# Mutating a minibinder against a Vibrio HPt domain

The target, an HPt domain-containing protein from Vibrio: MDEFNLLQNDKIVSLSAQVGEEMMSALLDLFKQELQQYIGQVESIDINSQTREQIARTCHAIKGSAPSFGAILLTEKAAEMDGFYKQQRFSEFDQQCAGLLSILRRTVYKLEQLQQQLR

The starting binder, 70 residues long: QSIEDLTAEEIRERIRSLLRHFRGRPRYLKEFEKAMRSASREQLQALLEILRAMAKGAAADDDDEEEEEQ

In silico complex, binder last:
């Protein structure tokens, strides 16, 4: 379940067919780089009103990019956190930051495995 | 829409412009240039749509704002 929803294989296969293998390789590199930037933004952060806002902007960015790659867990976590932020449910938002970071790291690892398998 | 009227080279240029908005752009431009060289128009159009979705999410809210008028 969680591995399937980390990166949906059907979505990756469909995307590769649409853009071609060389283009898919470049897209995966770009997506991975973006997730690594997000990890840096969330990692080891002292949570306050300013840093919550930054993390919420990161969640919004994830909502924009992750669905195209079938990253369902990442999309759902980001949407949940975005919702908590908009509702000013900051305790619940803060509680999800460790989970977001975990899913980000797992998704990057899965992307690296996928890139090796495509060779 | 306007993408239906674009030549393959015009689509490539739009892709290049979108790539300027991502950090590490010079690294990815080389990869995308190589891949775009042999890509069909349909492949380029699909790529442009994906990059637009990625850039839109990174830039601003995409669904809660109808619009703000002045």
């Amino acid at each position: 379940m969680d591995e399937f929803n980390l990166l949906q294989n059907d979505k990756i296969v469909s995307l590769s067919a649409q853009v071609g293998e060389e283009m898919m390789s470049a897209l995966l590199d770009l997506f991975k780089q973006e997730l690594q930037q997000y990890i840096g933004q969330v990692e080891s952060i002292d949570i306050n009103s300013q840093t919550r806002e930054q993390i919420a902007r990161t969640c919004h960015a994830i909502k924009g990019s992750a669905p195209s790659f079938g990253a369902i867990l990442l999309t759902e976590k980001a949407a949940e956190m975005d919702g908590f932020y908009k509702q000013q449910r900051f305790s619940e938002f803060d509680q999800q930051c460790a989970g977001l970071l975990s899913i980000l790291r797992r998704t990057v690892y899965k992307l690296e495995q996928l890139q090796q398998q495509l060779r | 829409q306007s993408i239906e009227d674009l030549t393959a080279e015009e689509i490539r240029e739009r892709i290049r412009s979108l790539l300027r908005h991502f950090r590490g752009r010079p690294r990815y431009l080389k990869e995308f240039e190589k891949a775009m060289r042999s890509a069909s128009r349909e492949q380029l159009q699909a790529l442009l749509e994906i990059l637009r979705a990625m850039a839109k999410g990174a830039a601003a809210d995409d669904d809660d704002e109808e619009e703000e008028e002045q």

The site was a largely helical surface. Target residues V19, M23, A26, L27, L30 and F69 formed a hydrophobic patch, bordered by polar ones such as Q18, D29, Q33, E34 and H60. The binder covered it mainly with its second and third helices.

All structures here were modeled, so every effect on binding is a prediction, not a measurement. Each round mutated the best design so far, called the parent. Below, names like L30 always mean target residues, while binder residues go by position.

## Round 1: F to Y at position 22, Q to Y at 43, L to Q at 51

Computed binding fell sharply, and the starting design remained the parent. The variant could not be placed reliably on the target, leaving no new contacts to inspect. In the parent, position 22 lay against L30 and E34, 43 against V19, and 51 just within reach of L27 and L30. Glutamine may have been too polar for that last spot.

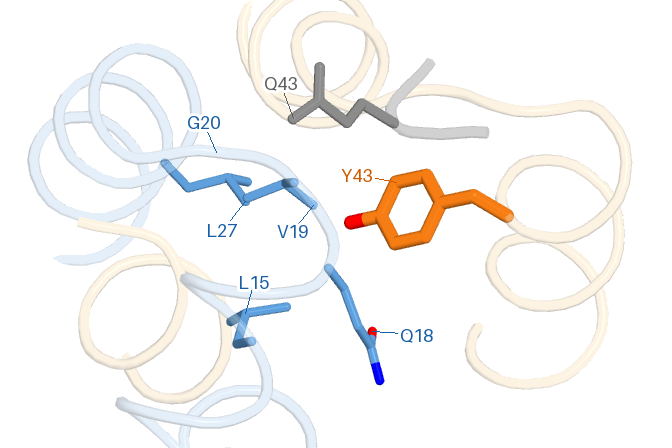
Q to Y at position 43, overlaid on the parent's pose near target Q18, V19 and G20, with the old side chain gray, the new one orange and target residues blue. In every panel, a dashed line is a polar contact in that particular model; the text counts only contacts that most of the models share.

## Round 2: F to M at position 32, K to N at 34, D to T at 61, D to V at 64

These mutations were expected to hurt and were dropped. The phenylalanine in helix 2 had spanned M23, A26, L27 and L30, whereas methionine reached only A26 and L27. That thinner coverage probably outweighed the threonine's new contacts with R57 and A61. Positions 34 and 64 made no lasting contact.

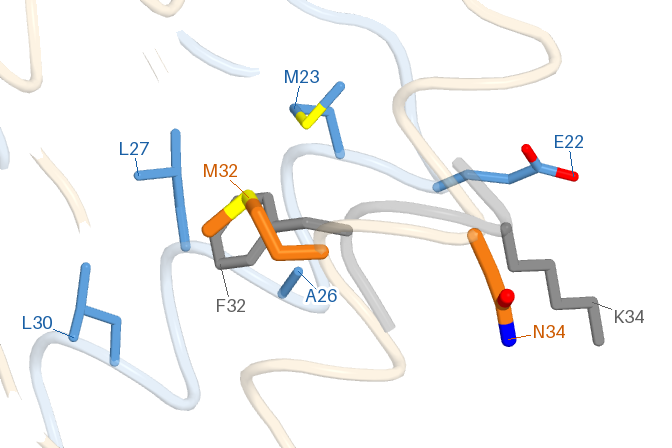
F to M at position 32 and K to N at 34, with target E22, M23, A26, L27 and L30.

## Round 3: Y to L at position 28, A to M at 39, R to K at 41, Q to K at 43

Computed binding went up, making this the new parent. Methionine in the loop at 39 settled against V19 and M23, where alanine had only grazed M23, a plausible hydrophobic gain. Leucine at 28 stayed on D29 and L30 but gave up tyrosine's hydrogen bond to Q33. Lysine at 43 added a hydrogen bond to the A17 backbone, while 41 stayed off the interface.

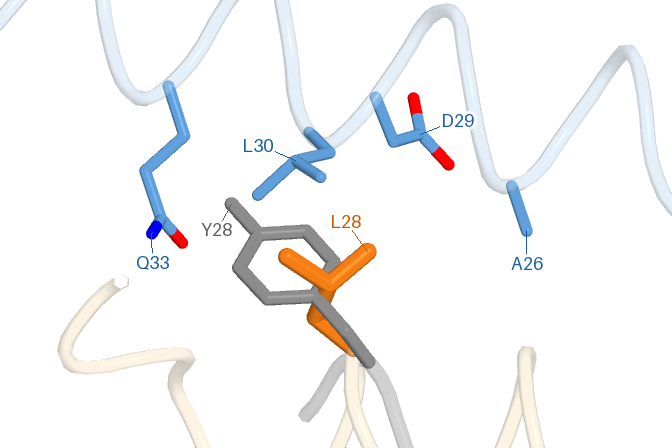
Y to L at position 28, with target A26, D29, L30 and Q33.

## Round 4: E to Q at position 31, F to N at 32, A to R at 58

This set was expected to hurt badly, so the parent stayed. Small, polar asparagine at 32 kept only M23 of the ring's hydrophobic partners, the likeliest cause. Removing the negative charge near D29 and forming a salt bridge from 58 to E34 did not compensate.

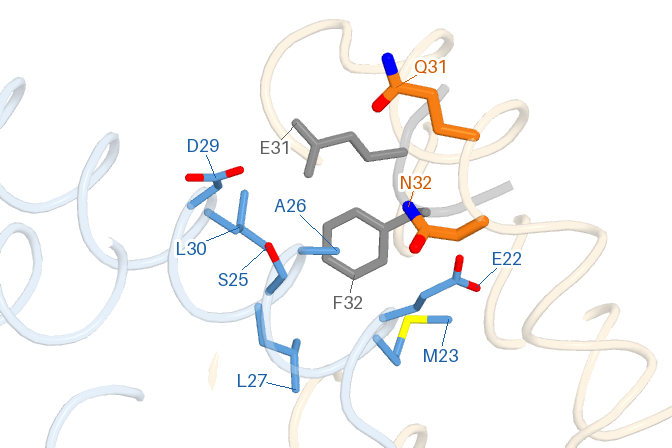
F to N at position 32 and E to Q at 31, with target M23, A26, L27, D29 and L30.

## Round 5: L to S at position 28, L to I at 47, A to F at 60

A steep drop in computed binding ruled this variant out. Serine at 28 hydrogen-bonded to D29 but left L30, and isoleucine at 47 in helix 3 traded L27 for V19. Both changes withdrew cover from target leucines, which may have mattered more than the new ring resting on R57 and H60.

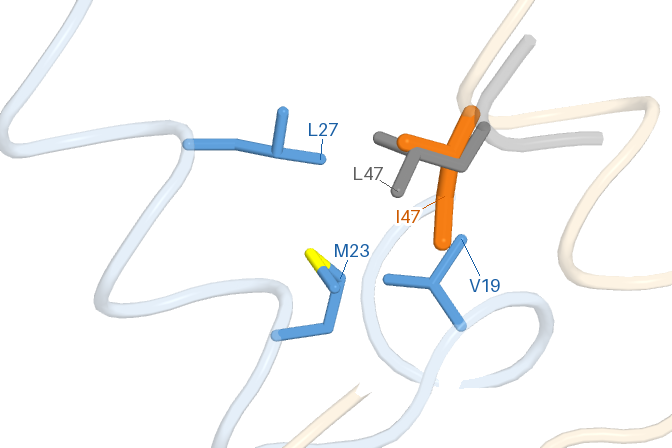
L to I at position 47, with target V19, M23 and L27.

## Round 6: S to V at position 38, L to M at 47, D to F at 62

Computed binding went far down, and nothing was kept. Methionine at 47 held M23 and L27 and added V19, phenylalanine at 62 reached R57, and valine at 38 had no stable partner. Position 39 lost V19 and 43 lost its bond to A17, but the contacts did not clearly explain so large a fall.

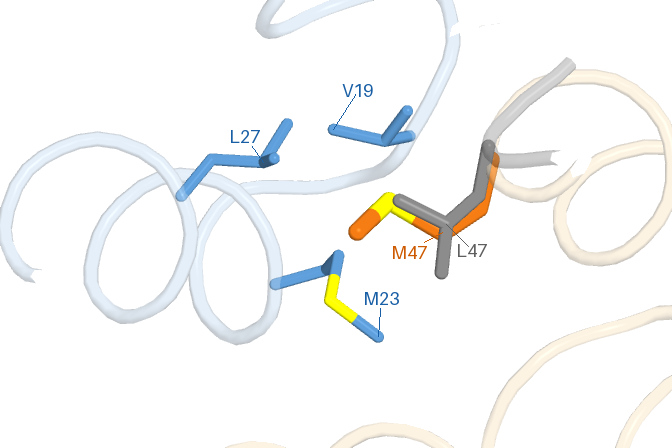
L to M at position 47, with target V19, M23 and L27.

## Round 7: G to A at position 24, A to N at 46, A to R at 53

The trio was expected to help and became the parent. Alanine at 46 had hardly met the target, but asparagine lay against Q18 and hydrogen-bonded to its backbone, a good match for this polar edge. Positions 24 and 53 remained marginal, although the backbone at 23 and 25 gained hydrogen bonds to Q33. Alanine may have steadied that loop.

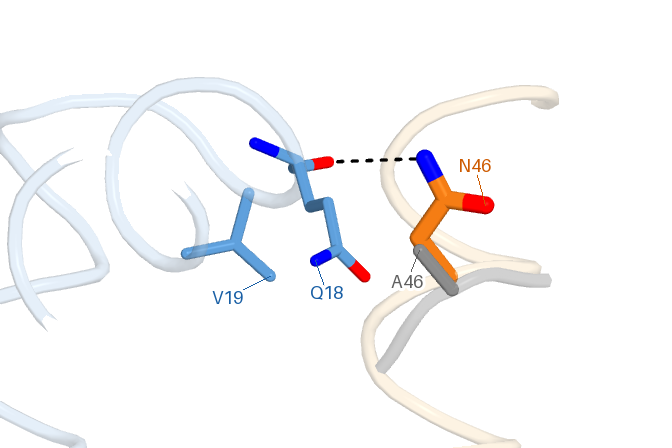
A to N at position 46, with target Q18 and V19.

## Round 8: L to Q at position 28, N to E at 46, A to S at 60

Computed binding went down, leaving the parent in place. Glutamine at 28 exchanged packing on A26, D29 and L30 for hydrogen bonds to D29 and Q33. As in round 5, polar bonds there seemed a poor substitute for covering L30. Position 46 also lost its bond to Q18, as glutamate normally cannot donate one, and 60 lost a backbone bond to H60.

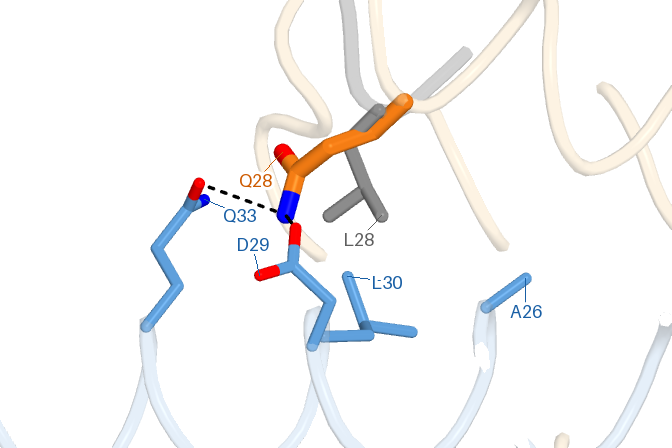
L to Q at position 28, with target A26, D29, L30 and Q33.

## Round 9: R to Y at position 53, A to L at 60, D to L at 61

Computed binding held about level, and the parent was retained. Tyrosine only brushed G64, as arginine had. Neither loop leucine found a steady partner, so their hydrophobic surface apparently went unused.

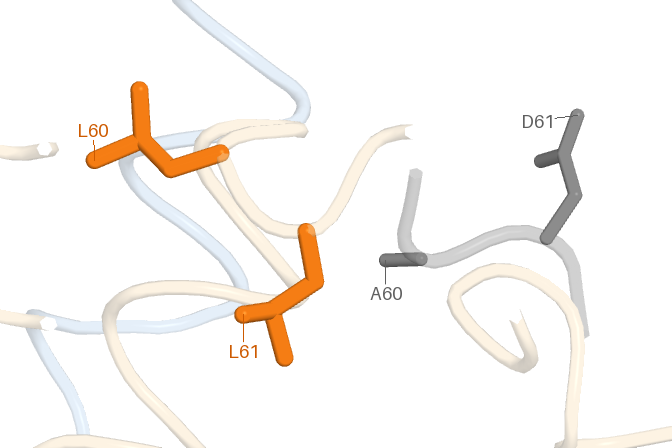
D to L at position 61 and A to L at 60, with the old binder overlaid on the new pose and no target residue near enough to draw.

## Round 10: L to M at position 6, R to Y at 25, L to A at 47

Computed binding rose, and all three were carried forward. Tyrosine in the loop at 25 kept the backbone bond to Q33 and added packing against it. Alanine at 47 touched only M23, giving up V19 and L27, but the leucine at 51 now met L27. The smaller side chain may have let helix 3 seat differently. Position 6 was outside the interface.

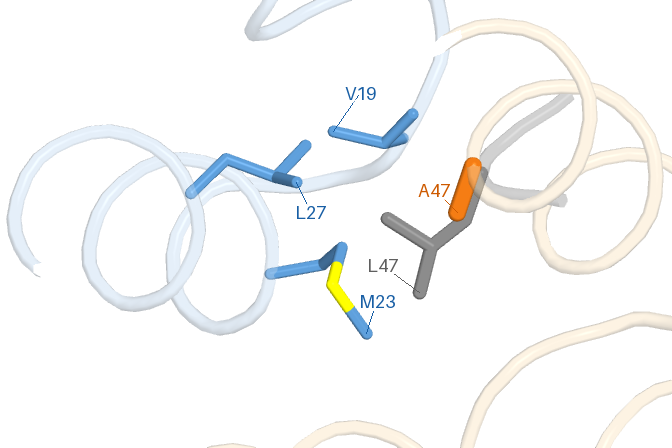
L to A at position 47, with target V19, M23 and L27.

## Round 11: E to Q at position 31, A to L at 58, E to D at 68

These were expected neither to help nor to hurt, and were not adopted. Glutamate at 31 had hydrogen-bonded to S25 and the A26 backbone while sitting near the like charge of D29. Glutamine kept S25 and bonded to D29 instead of A26, perhaps an even trade. Position 58 made only glancing contact, and 68 none.

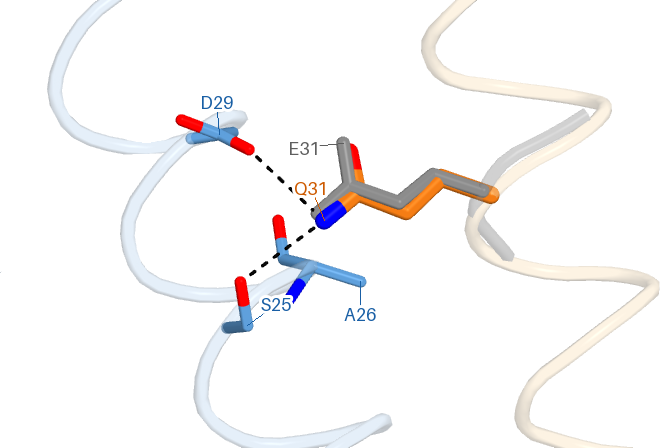
E to Q at position 31, with target S25, A26 and D29.

## Round 12: F to V at position 22, A to M at 47, K to R at 56

The combination was expected to hurt, and the parent stood. Valine at the end of helix 1 lost the ring's packing on L30 and E34, and arginine at 56 had no steady contact. Methionine at 47 reached V19, M23 and L27, but 51 came off L27. As in round 6, it gained contacts in a losing design, suggesting it may crowd its neighbors.

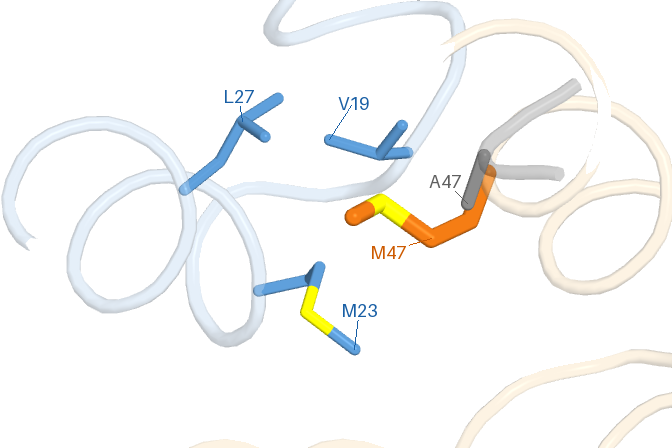
A to M at position 47, with target V19, M23 and L27.

## Round 13: E to Q at position 31, K to D at 34, K to Q at 43

With computed binding essentially unchanged, the parent stayed. Glutamine at 31 again bonded to S25 and D29, and position 34 only skimmed E22 with either charge. Glutamine at 43 lay on V19 just as lysine had, so a positive charge there seemed unnecessary.

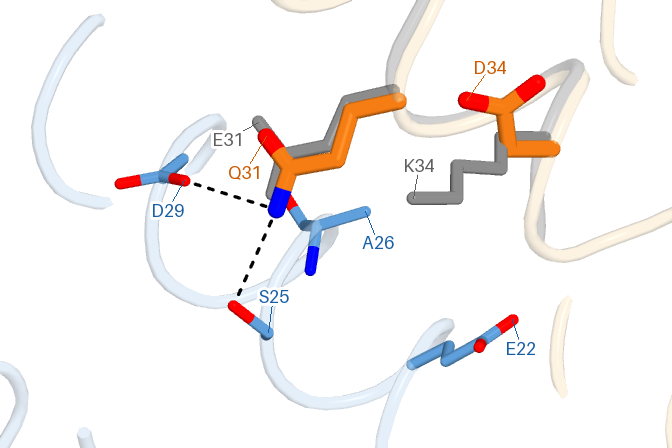
E to Q at position 31 and K to D at 34, with target E22, S25, A26 and D29.

## Round 14: F to S at position 22, A to P at 58, D to E at 61

Little change was expected from this set, which was left behind. Serine at 22 barely reached L30, and glutamate at 61 lost aspartate's hydrogen bond to H60 and salt bridge to K86. Proline gained packing on H60 and K63. Either that offset the losses or the lost contacts were worth little.

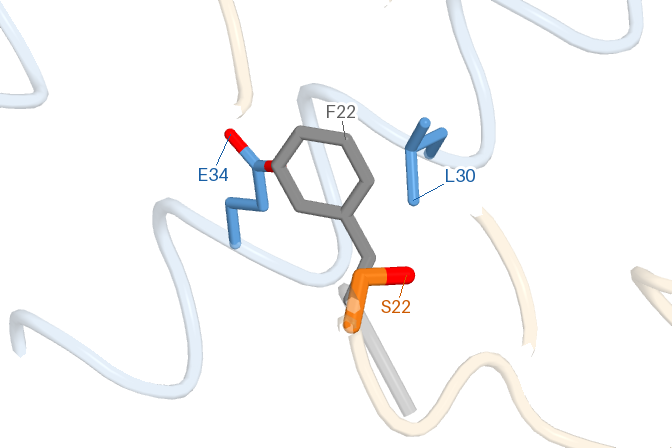
F to S at position 22, with target L30 and E34.

## Round 15: E to Q at position 31, M to F at 54, G to T at 57

Computed binding declined, so these were discarded. Phenylalanine at 54 added F31 and E34 to methionine's contacts with L30, S65 and F69. Threonine at 57 packed on A61 but lost glycine's backbone hydrogen bonds to H60 and A61. Since glutamine at 31 had been tolerated twice, extra bulk on helix 3 was the likelier problem.

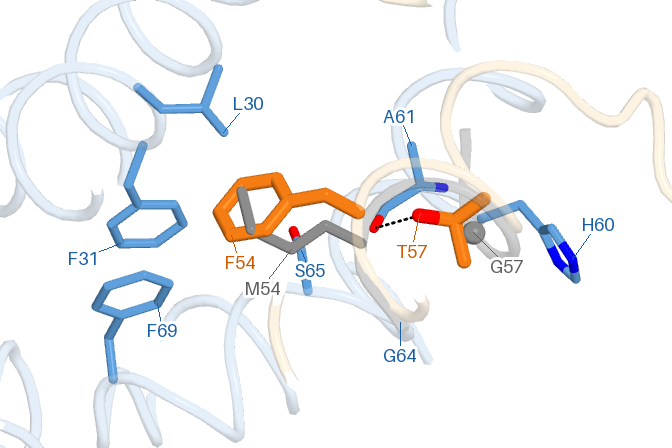
M to F at position 54 and G to T at 57, with target L30, F31, H60, A61, S65 and F69.

## Round 16: I to V at position 50, K to R at 56, D to E at 61

Computed binding barely moved, and the parent was kept. Valine at 50 preserved the hydrophobic contact with L27, while arginine at 56 found no partner. Position 61 again lost its bonds to H60 and K86 without evident cost, perhaps because it also left the like charge of D82.

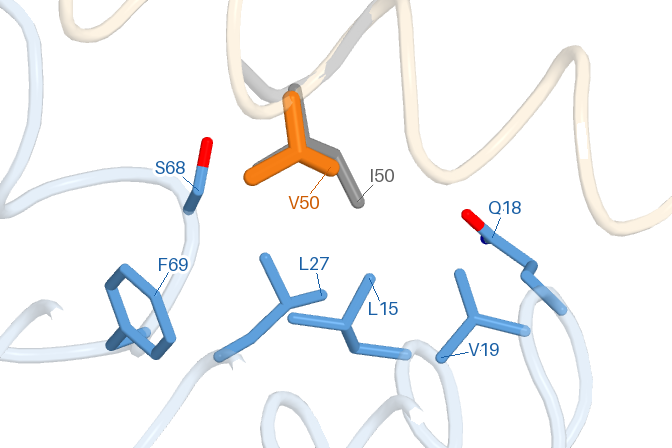
I to V at position 50, with target L15, V19, L27 and F69.

## Round 17: E to D at position 31, F to N at 32, M to I at 36, D to N at 61

These four were expected to hurt severely and were rejected. Asparagine at 32 only grazed the patch that phenylalanine had covered, echoing round 4. The shorter aspartate at 31 lost S25 and A26, position 36 stayed marginal, and 61 shifted to R57. Helix 2 seemed to have lost much of its grip.

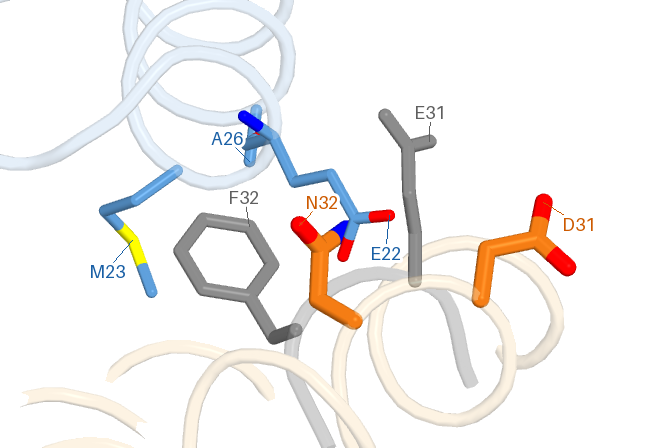
F to N at position 32 and E to D at 31, with the old binder overlaid on the new pose near target E22, M23 and A26.

## Round 18: F to K at position 22, Y to H at 25, N to S at 46

The result was a tie in computed binding, so the parent remained. Lysine at 22 still lay on L30 and formed a salt bridge with E34, suiting this boundary between greasy and acidic surface. That may have balanced the loss of packing on Q33 at position 25 and of the hydrogen bond to Q18 at 46.

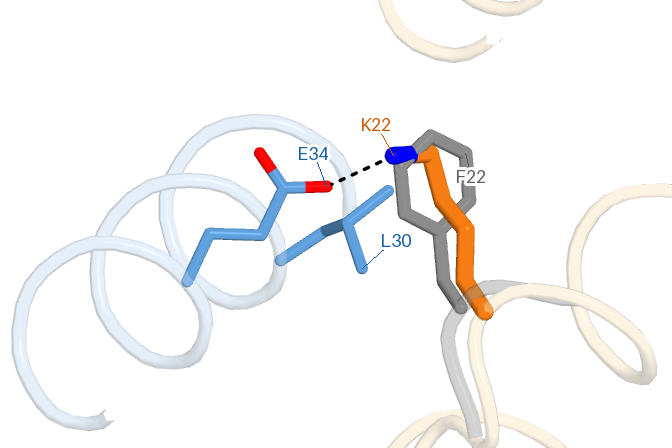
F to K at position 22, with target L30 and E34.

## Round 19: M to F at position 39, M to G at 54, A to H at 60

Computed binding plunged, with no reliable placement on the target, and the variant was dropped. Glycine at 54 removed the side chain that had covered L30, S65 and F69, and could also have weakened helix 3. The ring at 39 may have fitted V19 and M23 poorly, while 60 had offered no steady contact to lose.

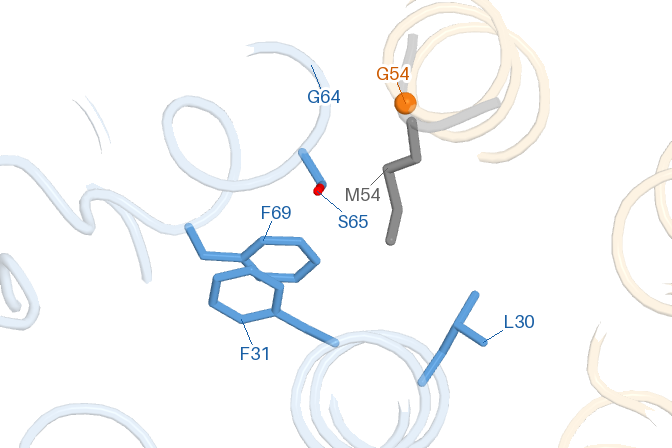
M to G at position 54, overlaid on the parent's pose near target L30, F31, S65 and F69.

## The final design

The best design came from round 10 and carried the mutations of rounds 3, 7 and 10. Its modeled interface was confident, and its computed binding was far above that of the start.

Final sequence: QSIEDMTAEEIRERIRSLLRHFRAYPRLLKEFEKAMRSMSKEKLQNALEILRRMAKGAAADDDDEEEEEQ

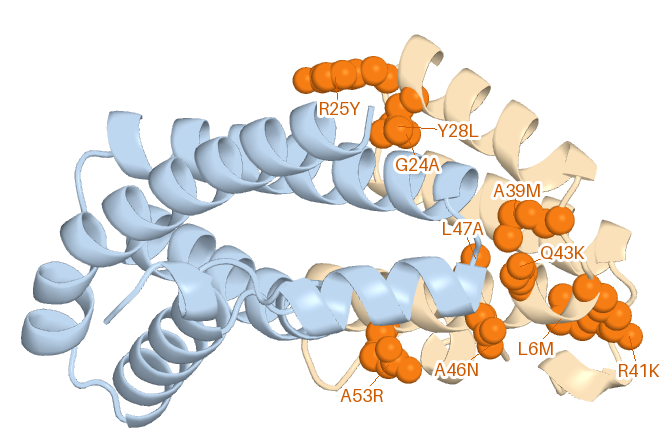
The final complex, with the target pale blue, the binder pale orange and side chains that differ from the start as orange spheres.

## What this target wants

Mutations always came in groups, so preferences at single positions are inferences. The predictions favored a hydrophobic center: phenylalanine at binder position 32 across M23, A26, L27 and L30, leucine at 28 on L30, methionine at 39 on V19 and M23, and methionine at 54 on L30, S65 and F69. They also favored isoleucine or valine at 50 and leucine at 51 against L27, with small residues nearby, alanine at 47 and glycine at 57.

At the rim, the favored design had asparagine at 46 bonding to Q18, tyrosine at 25 against Q33, and glutamate at 31 reaching S25, where glutamine served about as well. These edges looked more forgiving, and positions 22, 43 and 61 all accepted substitutions.

The predictions argued against polar residues at 28 or 32, methionine at 47, glycine at 54, and added bulk at 54 and 57 together. New hydrogen bonds or salt bridges at the edge did not rescue designs that uncovered the hydrophobic center.